Mutating a minibinder against a DUF1573 domain-containing protein

The surface covered by the binder was a patch of short strands and loops, with a small helical stretch at one side, on a DUF1573 domain-containing protein from a Saprospiraceae bacterium. The binder was a helical minibinder of 67 residues. All structures and binding effects here were predicted from computer models, not measured.

Target sequence: MKTTYCKYLIFFTVWGACQNKTELPVNEYNNLIYNPTTASGILDSVRIPILEVKERVLDFGMAHQGDTIRQEFVLYNRGKASLLISNVSSSCGCAKPEISKNQVESGDSTSLNIIFTTQDQIGTQEKTFTIYSNTNPAITKVQLIGNVLK

Starting binder: DSEELEAQKKFFQMYVKMFEEGADLEEIKQNLRFLLYQLEEEFEDTEDVRELKREVRKLIRKVEAAQ

Backbone model:
């Protein structure tokens, strides 16, 4: 009844009484409870990595079959702890990701370099790369788009 | 999934290397505890997952003993 009760009041309690805030969000930060250094109750003392992608979608425009396309995603660590990247997977074996460095200090950046070979590709291209990092959420997706002509 | 579990195994190896190289012990411990939390909450209880959790707990104990 408790959660259902809050649900029934959503129209006004969300803007007024139900904003009772819900101290629930604070108590539901299980990660803070599981981590003794954050159990001090000071979130600003918790050093976390923050992955920021400069441009999530890169468009290589037009290419011809047999061209090799090289593109670079720039990844920043905007957090205060080391950003670690364990893997980058690709939606296609034809587009190979390579990370310049997989440990990125606070305030630093790294490059995700894509080498896309087009010999067996034609038409509209959309290649997705999945970046696994020590962040929450752990998955960040970026795309390479463009067209390959005969 | 299997690709996600492989990513977590690679994180564990990175933390082992960081510990061997004398990186900040508190940062290593925070990363290991988060990894353990993710394995407990976001993965099915398979043998591969249980084995990784055991190894993570062992490294946490090593880090704590070094502090």
């Amino acid at each position: 009844m408790k959660t259902t009760y809050c649900k029934y009041l959503i129209f006004f309690t969300v803007w007024g009484a139900c904003q009772n805030k819900t101290e629930l969000p604070v108590n539901e930060y299980n990660n803070l409870i599981y981590n003794p250094t954050t159990a001090s109750g000071i979130l600003d003392s918790v050093r976390i990595p923050i992955l920021e992608v400069k441009e999530r979608v890169l468009d290589f425009g037009m290419a011809h079959q047999g061209d090799t396309i090289r593109q670079e995603f720039v990844l920043y660590n905007r957090g205060k702890a080391s950003l670690l990247i364990s893997n980058v997977s690709s939606s296609c074996g034809c587009a190979k990701p390579e990370i310049s460095k997989n440990q990125v200090e606070s305030g630093d950046s790294t490059s995700l370099n894509i080498i896309f070979t087009t010999q067996d590709q034609i038409g509209t291209q959309e290649k997705t790369f999945t970046i696994y990092s020590n962040t929450n959420p752990a998955i960040t997706k970026v795309q390479l788009i463009g067209n390959v002509l005969k | 999934d299997s690709e996600e579990l492989e990513a977590q195994k690679k994180f564990f190896q990175m933390y082992v290397k960081m510990f061997e190289e004398g990186a900040d012990l508190e940062e290593i411990k925070q990363n290991l505890r988060f990894l353990l939390y993710q394995l407990e909450e976001e993965f099915e209880d398979t043998e591969d997952v249980r084995e990784l959790k055991r190894e993570v707990r062992k490294l946490i104990r090593k880090v704590e003993a070094a502090q």

At the outset, the binder's first helix lay across target Leu84, Ser86 and Tyr132, while its second reached target Ser82 and Asn134 to Asn136. Each design was made from, and compared with, the best so far, called the current lead. All mutations were in the binder.

Design 1. If p.Glu27Leu was made, the binder was predicted to bind worse. Glu27, on the second helix, had packed against target Ala81 and hydrogen-bonded to both the side chain and backbone of target Ser82. Leucine can make neither bond, which may explain why the variant could not be docked reliably. The starting binder remained the current lead.

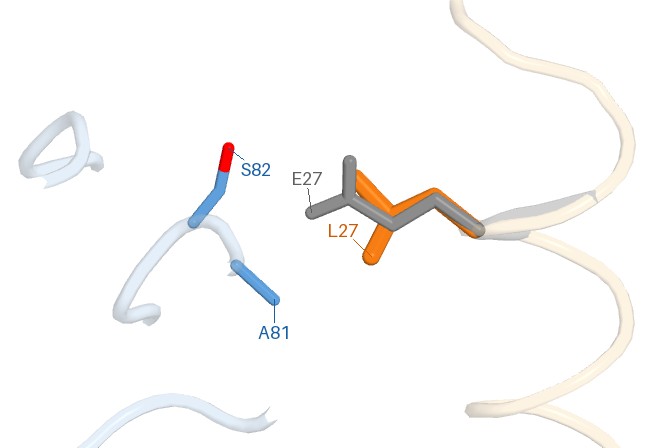
The p.Glu27Leu variant is laid onto the earlier pose by target Ala81 and Ser82, with the old side chain gray, the new one orange and target residues blue. Dashes in these pictures mark polar contacts in a single prediction; the text goes by what most predictions agree on, which may be fewer bonds.

Design 2. The variant with p.Gln30Glu and p.Asn31Asp bound far worse, according to the prediction. On the second helix, Gln30 had grazed target Asn35 and Arg47, and Asn31 had hydrogen-bonded to target Asn134. Trading neutral amides for adjacent acids may have disturbed this polar contact, but no trustworthy pose emerged and neither mutation could be singled out.

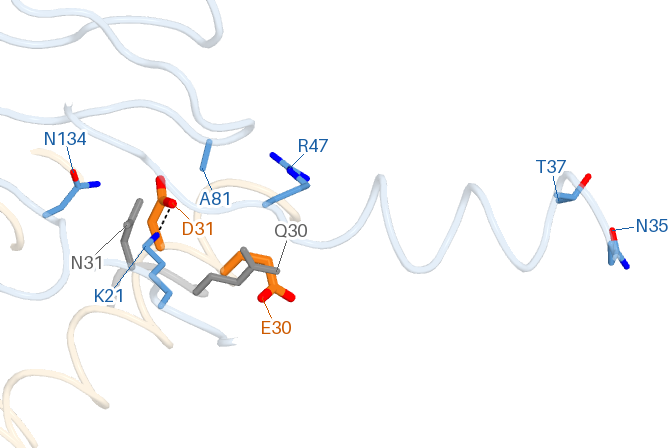
Mutations p.Gln30Glu and p.Asn31Asp are shown with target residues including Asn35, Arg47 and Asn134.

Design 3. For predicted binding, p.Phe11Leu was highly beneficial. Phe11, midway along the first helix, had pressed on target Leu84, Ser86 and Tyr132 to Asn134, whereas leucine touched only Leu84 and Asn134. The binder shifted, gaining hydrogen bonds from Glu3 to target Tyr132 and from Tyr15 to target Asn134, while losing that of Asn31. The smaller hydrophobic side chain probably let the helix seat better. This became the current lead.

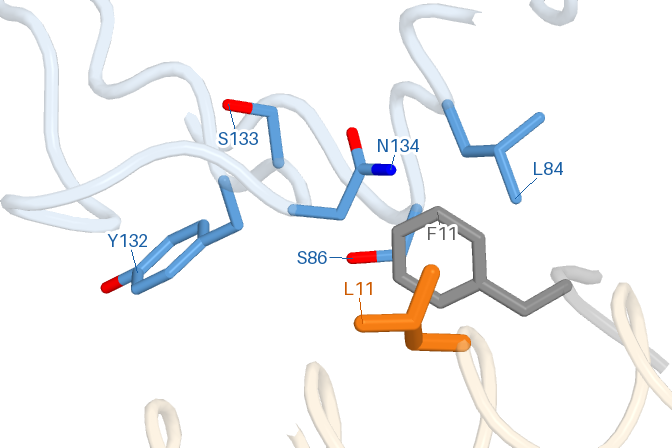
Mutation p.Phe11Leu is shown with target Leu84, Ser86, Tyr132, Ser133 and Asn134.

Design 4. If p.Leu11Phe and p.Gln30Glu were made together, predicted binding was far weaker. Leu11 had rested on target Leu84 and Asn134, Gln30 had brushed target Ser45 and Val46, and the variant had no dependable pose. Given design 3, restoring the ring probably hurt; the share due to glutamate was unknown.

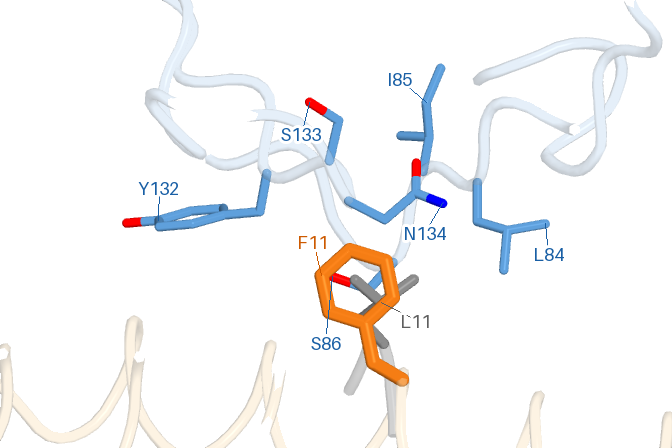
Mutation p.Leu11Phe is shown with target Leu84 to Ser86 and Tyr132 to Asn134.

Design 5. The variant with p.Ala7Val and p.Lys10Tyr was expected to bind far worse. On the first helix, Ala7 had made a backbone hydrogen bond to target Ser86 and packed on target Tyr132, while Lys10 had lain against Ser86 and bonded to target Asn87. Added bulk so near the strands may have crowded them, although the placement was too uncertain to tell.

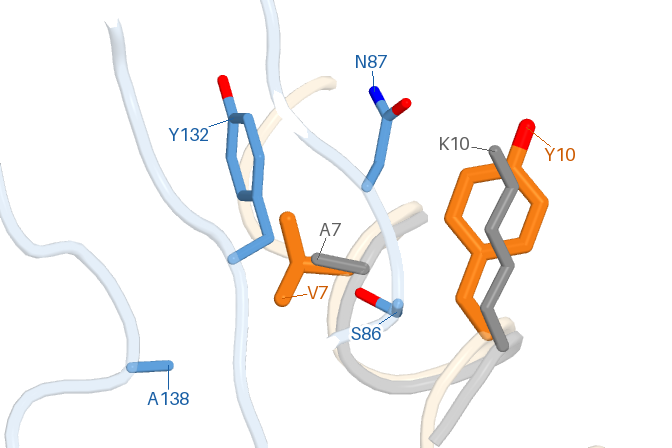
Mutations p.Ala7Val and p.Lys10Tyr are shown with target Ser86, Asn87, Tyr132 and Ala138.

Design 6. For modelled binding, p.Glu4Lys with p.Glu27Asn was very harmful. Near the start of the first helix, Lys4 packed on target Tyr132 and Ile139, which Glu4 had only skimmed. However, the pose moved and the shorter Asn27 lost the bonds to target Ser82. That loss was a plausible cause, though the mutations were not separated.

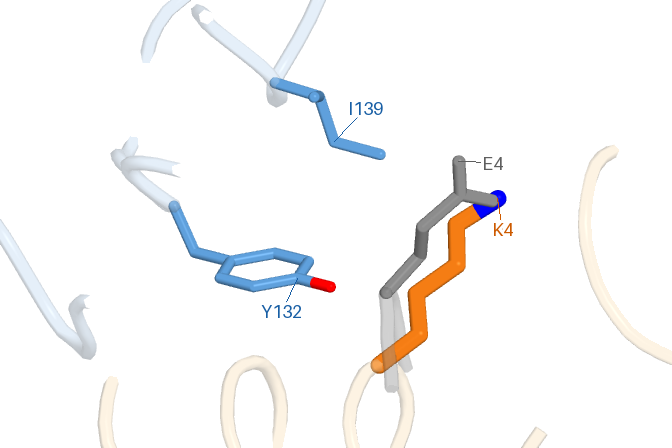
Mutation p.Glu4Lys is shown with target Tyr132 and Ile139.

Design 7. If p.Lys10Tyr was made alone, computed binding was worse. The ring settled on target Asn87 and Tyr132, replacing lysine's packing on target Ser86 and its bond to Asn87. As the binder shifted, Glu3 left target Ser89 and Tyr132 for Ile139 and a salt bridge with Lys141. A rigid aromatic group seemed to fit poorly here.

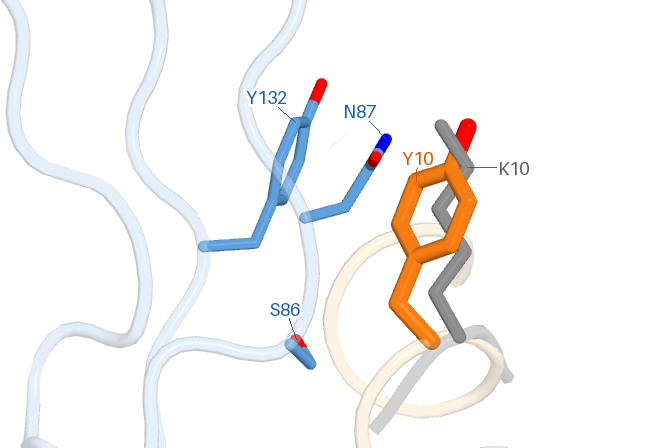
Mutation p.Lys10Tyr is shown with target Ser86, Asn87 and Tyr132, with the old binder laid onto the new pose.

Design 8. The variant with p.Gln38Glu and p.Glu42Asn was predicted to bind about equally well. Position 38, late in the second helix, still only grazed target Asn136, and position 42, in the following loop, lost its faint contact with that residue. Both were presumably too peripheral for these polar swaps to matter. The current lead stayed design 3.

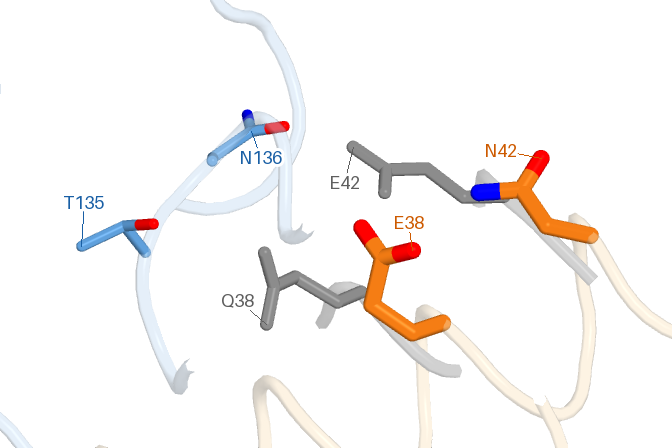
Mutations p.Gln38Glu and p.Glu42Asn are shown with target Thr135 and Asn136.

Design 9. For predicted binding, p.Glu3Asp with p.Glu27Asp was harmful. Asp3, at the tip of the first helix, lost the hydrogen bonds to target Ser89 and Tyr132, and Asp27 no longer held target Ser82. Aspartate keeps the charge but is one carbon shorter, suggesting that reach mattered at one or both sites.

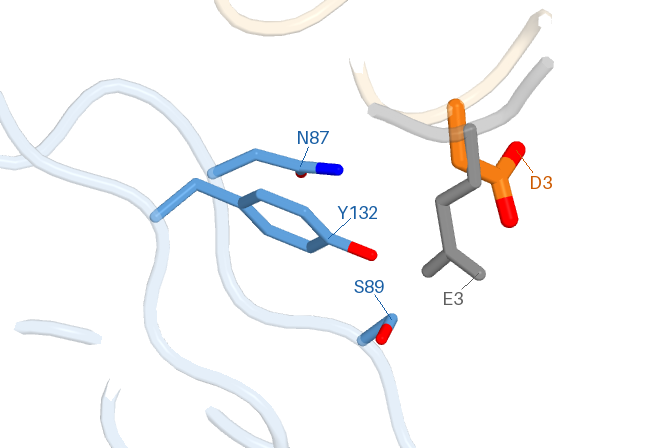
Mutation p.Glu3Asp is shown with target Asn87, Ser89 and Tyr132.

Design 10. If p.Glu27Arg was made, the binder was expected to bind far worse. Arginine still bonded to target Ser82 and formed a salt bridge with target Glu105, but the bond to the Ser82 backbone disappeared. The binder moved, breaking contacts made by its Glu3, Lys10 and Tyr15. The new ion pair apparently could not replace glutamate's grip.

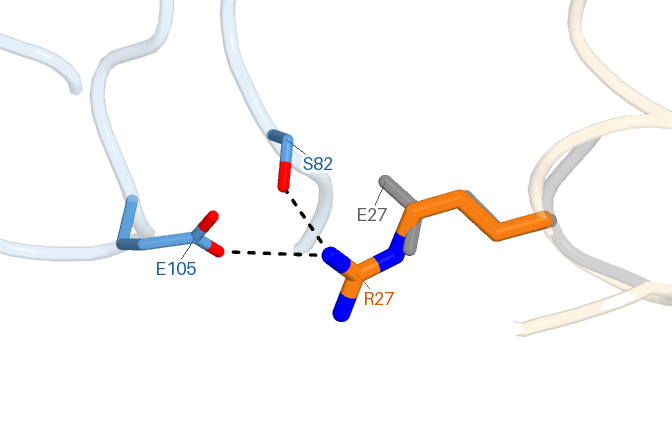
Mutation p.Glu27Arg is shown with target Ser82 and Glu105, with the old binder laid onto the new pose.

Design 11. The p.Glu27Val variant bound far worse in the model. Short, nonpolar valine made no lasting target contact, and the displaced binder also lost Lys10's packing on target Ser86 and Tyr15's bond to target Asn134. Glutamate's hold on target Ser82 thus seemed to help position the first helix too.

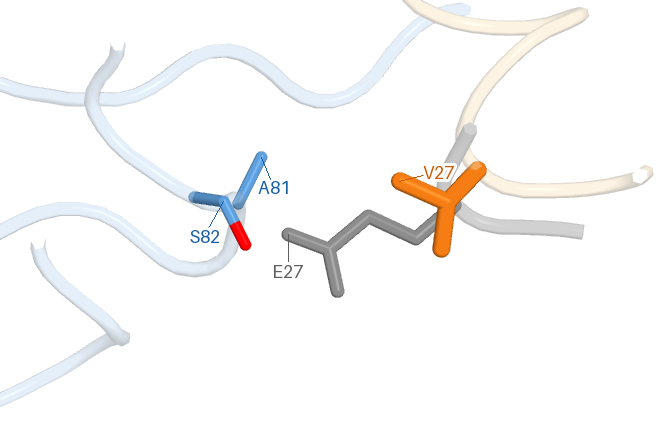
Mutation p.Glu27Val is shown with target Ala81 and Ser82.

Design 12. For computed binding, p.Glu3Ile with p.Ala7Tyr was detrimental. Ile3 gave up the polar contacts with target Ser89 and Tyr132. Tyr7 bonded to target Asn87 and packed on Tyr132, but lacked alanine's backbone bond to target Ser86. The shifted pose added contacts, including a salt bridge from binder Asp24 to target Arg47, yet these apparently did not compensate. Either mutation could have been responsible.

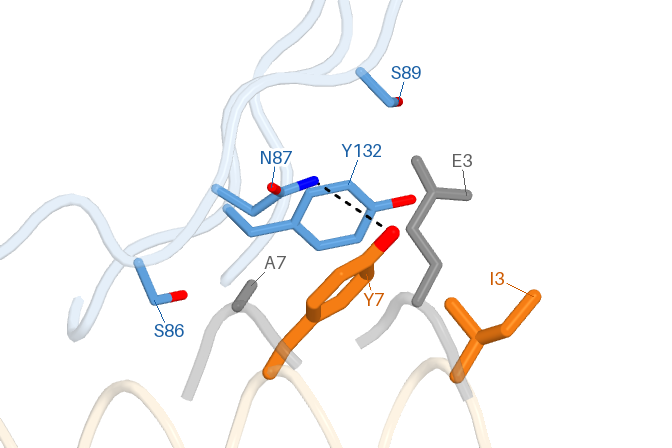
Mutations p.Ala7Tyr and p.Glu3Ile are shown with target Ser86, Asn87, Ser89 and Tyr132.

Design 13. If p.Lys29Arg and p.Gln30Asp were made, predicted binding improved. Position 29, on the second helix, had no sustained target contact before or after, and Asp30 only brushed target Val46. The pose adjusted, bringing binder Phe34 onto target Leu43, but the mutated residues' own contacts did not explain the gain. Both mutations entered the current lead.

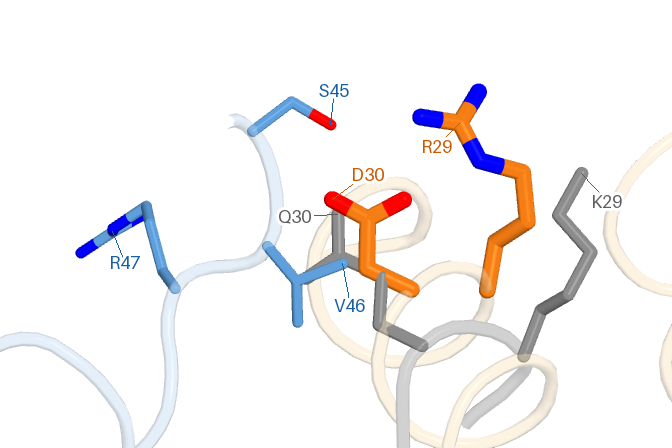
Mutations p.Gln30Asp and p.Lys29Arg are shown with target Ser45, Val46 and Arg47.

Design 14. The p.Lys10Gly variant was modelled as binding about equally well. Glycine hardly touched target Ser86, so lysine's packing seemed dispensable. The binder shifted, and its Glu4 bonded to the backbone of target Ala138. Glu3 changed partners as in design 7, so that switch alone probably did not explain tyrosine's penalty. The current lead kept Lys10.

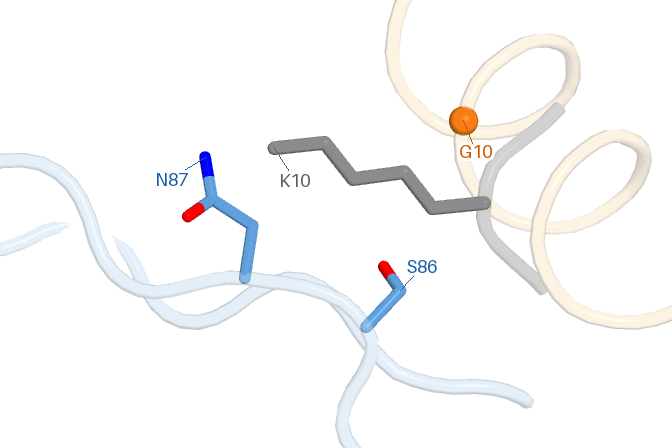
Mutation p.Lys10Gly is shown with target Ser86 and Asn87.

Design 15. For predicted binding, p.Met14Trp was beneficial. Met14, on the first helix, had touched target Leu84 to Ser86 and Asn102; tryptophan kept Leu84 and Asn102 and extended to Gln103. Its broad ring probably covered these side chains well. In the adjusted pose, binder Leu11 moved from target Leu84 to Ser86 and Asp30 bonded to the backbone of target Arg47, although Tyr15 and Met18 lost contacts. This became the current lead.

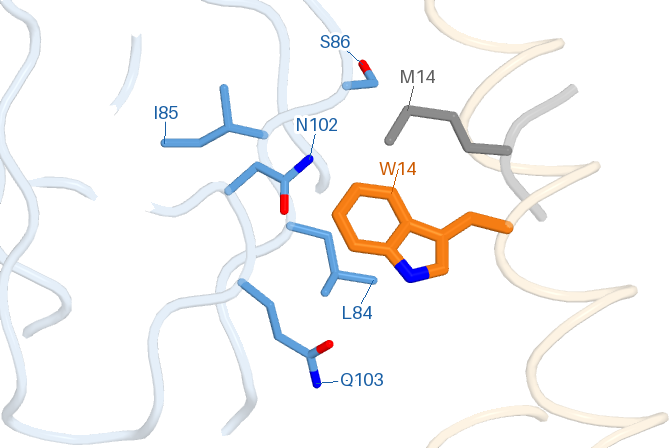
Mutation p.Met14Trp is shown with target Leu84, Ile85, Ser86, Asn102 and Gln103.

Design 16. If p.Gln8Tyr and p.Asp30Leu were made, expected binding fell sharply. Gln8, on the first helix, had merely skimmed target Ala138, whereas Asp30 had packed on target Val46 and bonded to the Arg47 backbone. Leucine's side chain cannot hydrogen-bond, but with no credible pose, tyrosine's bulk could not be excluded as the cause.

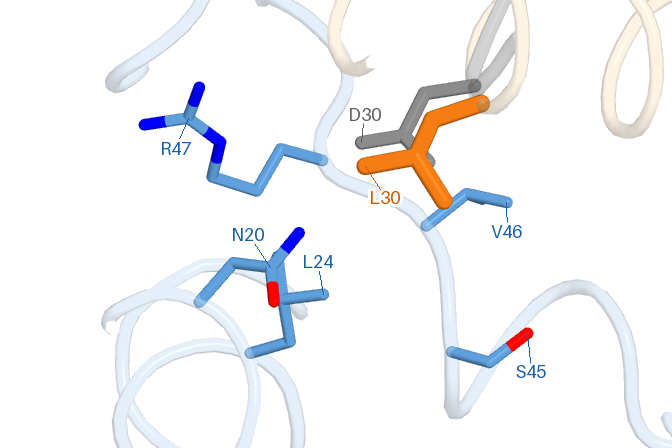
The variant with p.Asp30Leu is laid onto the earlier pose, with target residues including Ser45, Val46 and Arg47.

Design 17. The p.Glu4Tyr variant was predicted to bind better. Glu4 had by now come to rest on target Tyr132 and Ile139; tyrosine kept both and added Ala138, though binder Phe34 slipped off target Thr135. An aromatic ring plausibly suited this largely nonpolar patch better than a charged group. It joined the current lead.

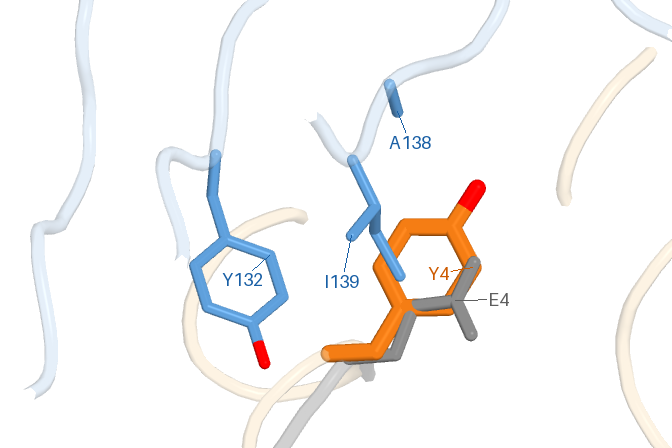
Mutation p.Glu4Tyr is shown with target Tyr132, Ala138 and Ile139.

Design 18. For modelled binding, p.Gln38His was very harmful. Gln38 had scarcely met the target, while histidine bonded to target Asn136 and packed on it and Ala138. Binder Asp24 and Glu27 gained salt bridges to target Arg47, but Asp30 lost its bond to that residue's backbone, and Arg33 let go of target Ser45 and Val46. Accommodating the ring may have cost the second helix more valuable contacts than it gained.

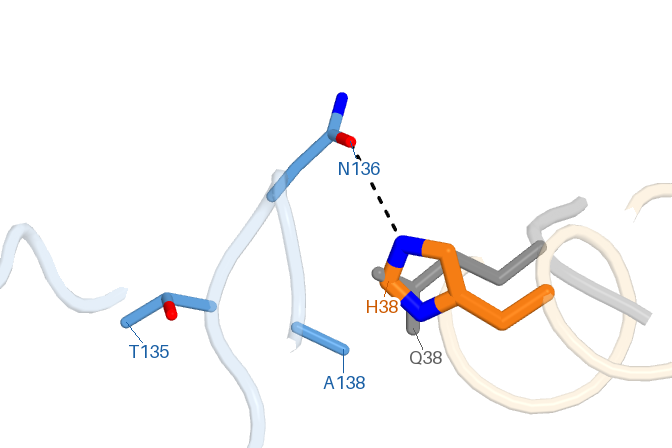
Mutation p.Gln38His is shown with target Thr135, Asn136 and Ala138.

Design 19. If p.Ala7Gln and p.Arg33Glu were made, predicted binding was far worse. Gln7 bonded to target Ser86 and packed on Asn87 and Tyr132. On the second helix, Glu33 lost arginine's packing on target Ile42 and Val46 and its bond to Ser45. The binder shifted, and its Glu3, Lys10 and Phe34 each lost a contact. Crowding at position 7, the shorter, oppositely charged residue at 33, or both may have been responsible.

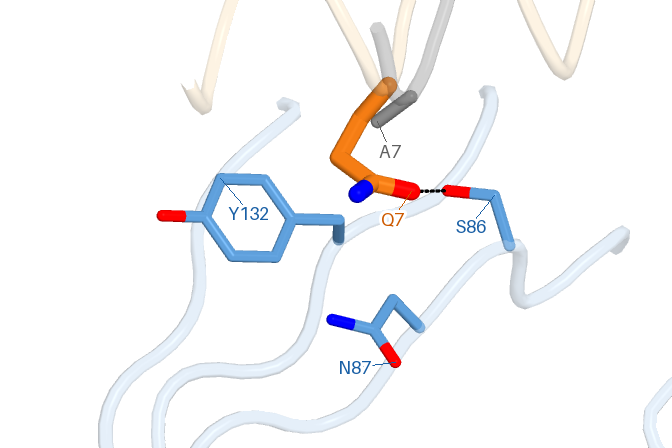
Mutation p.Ala7Gln is shown with target Ser86, Asn87 and Tyr132.

The best overall was design 17, carrying p.Glu4Tyr, p.Phe11Leu, p.Met14Trp, p.Lys29Arg and p.Gln30Asp. It was predicted to bind far better than the starting binder, and its interface was modelled with confidence.

Final binder: DSEYLEAQKKLFQWYVKMFEEGADLEEIRDNLRFLLYQLEEEFEDTEDVRELKREVRKLIRKVEAAQ

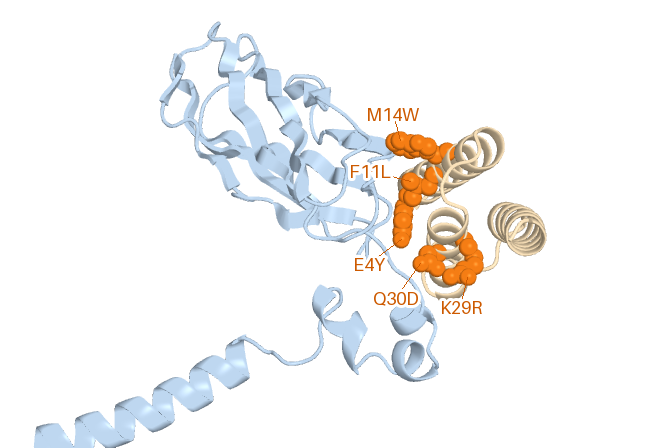
The whole final complex is shown with the target pale blue, the binder pale orange and the side chains that differ from the start as orange spheres.

On the binder's first helix, the predictions favored aromatic residues at position 4, over target Tyr132, Ala138 and Ile139, and at position 14, over target Leu84, Asn102 and Gln103. Between them, they preferred leucine to phenylalanine at 11. They also supported keeping Ala7 small and Glu3 within reach of target Ser89 and Tyr132, though these were changed only alongside other mutations. Position 10 tolerated glycine.

On the second helix, the predictions favored glutamate at 27, bonded to target Ser82; every replacement, alone or paired, fared worse. Asp30 and Arg33, on less direct evidence, supplied useful hydrogen bonds and packing along target Ile42 to Arg47, beside the untested Phe34 and Tyr37. The changes to avoid were rings at binder positions 10, 11 and 38 and loss of the Ser82 anchor, even where they offered new contacts.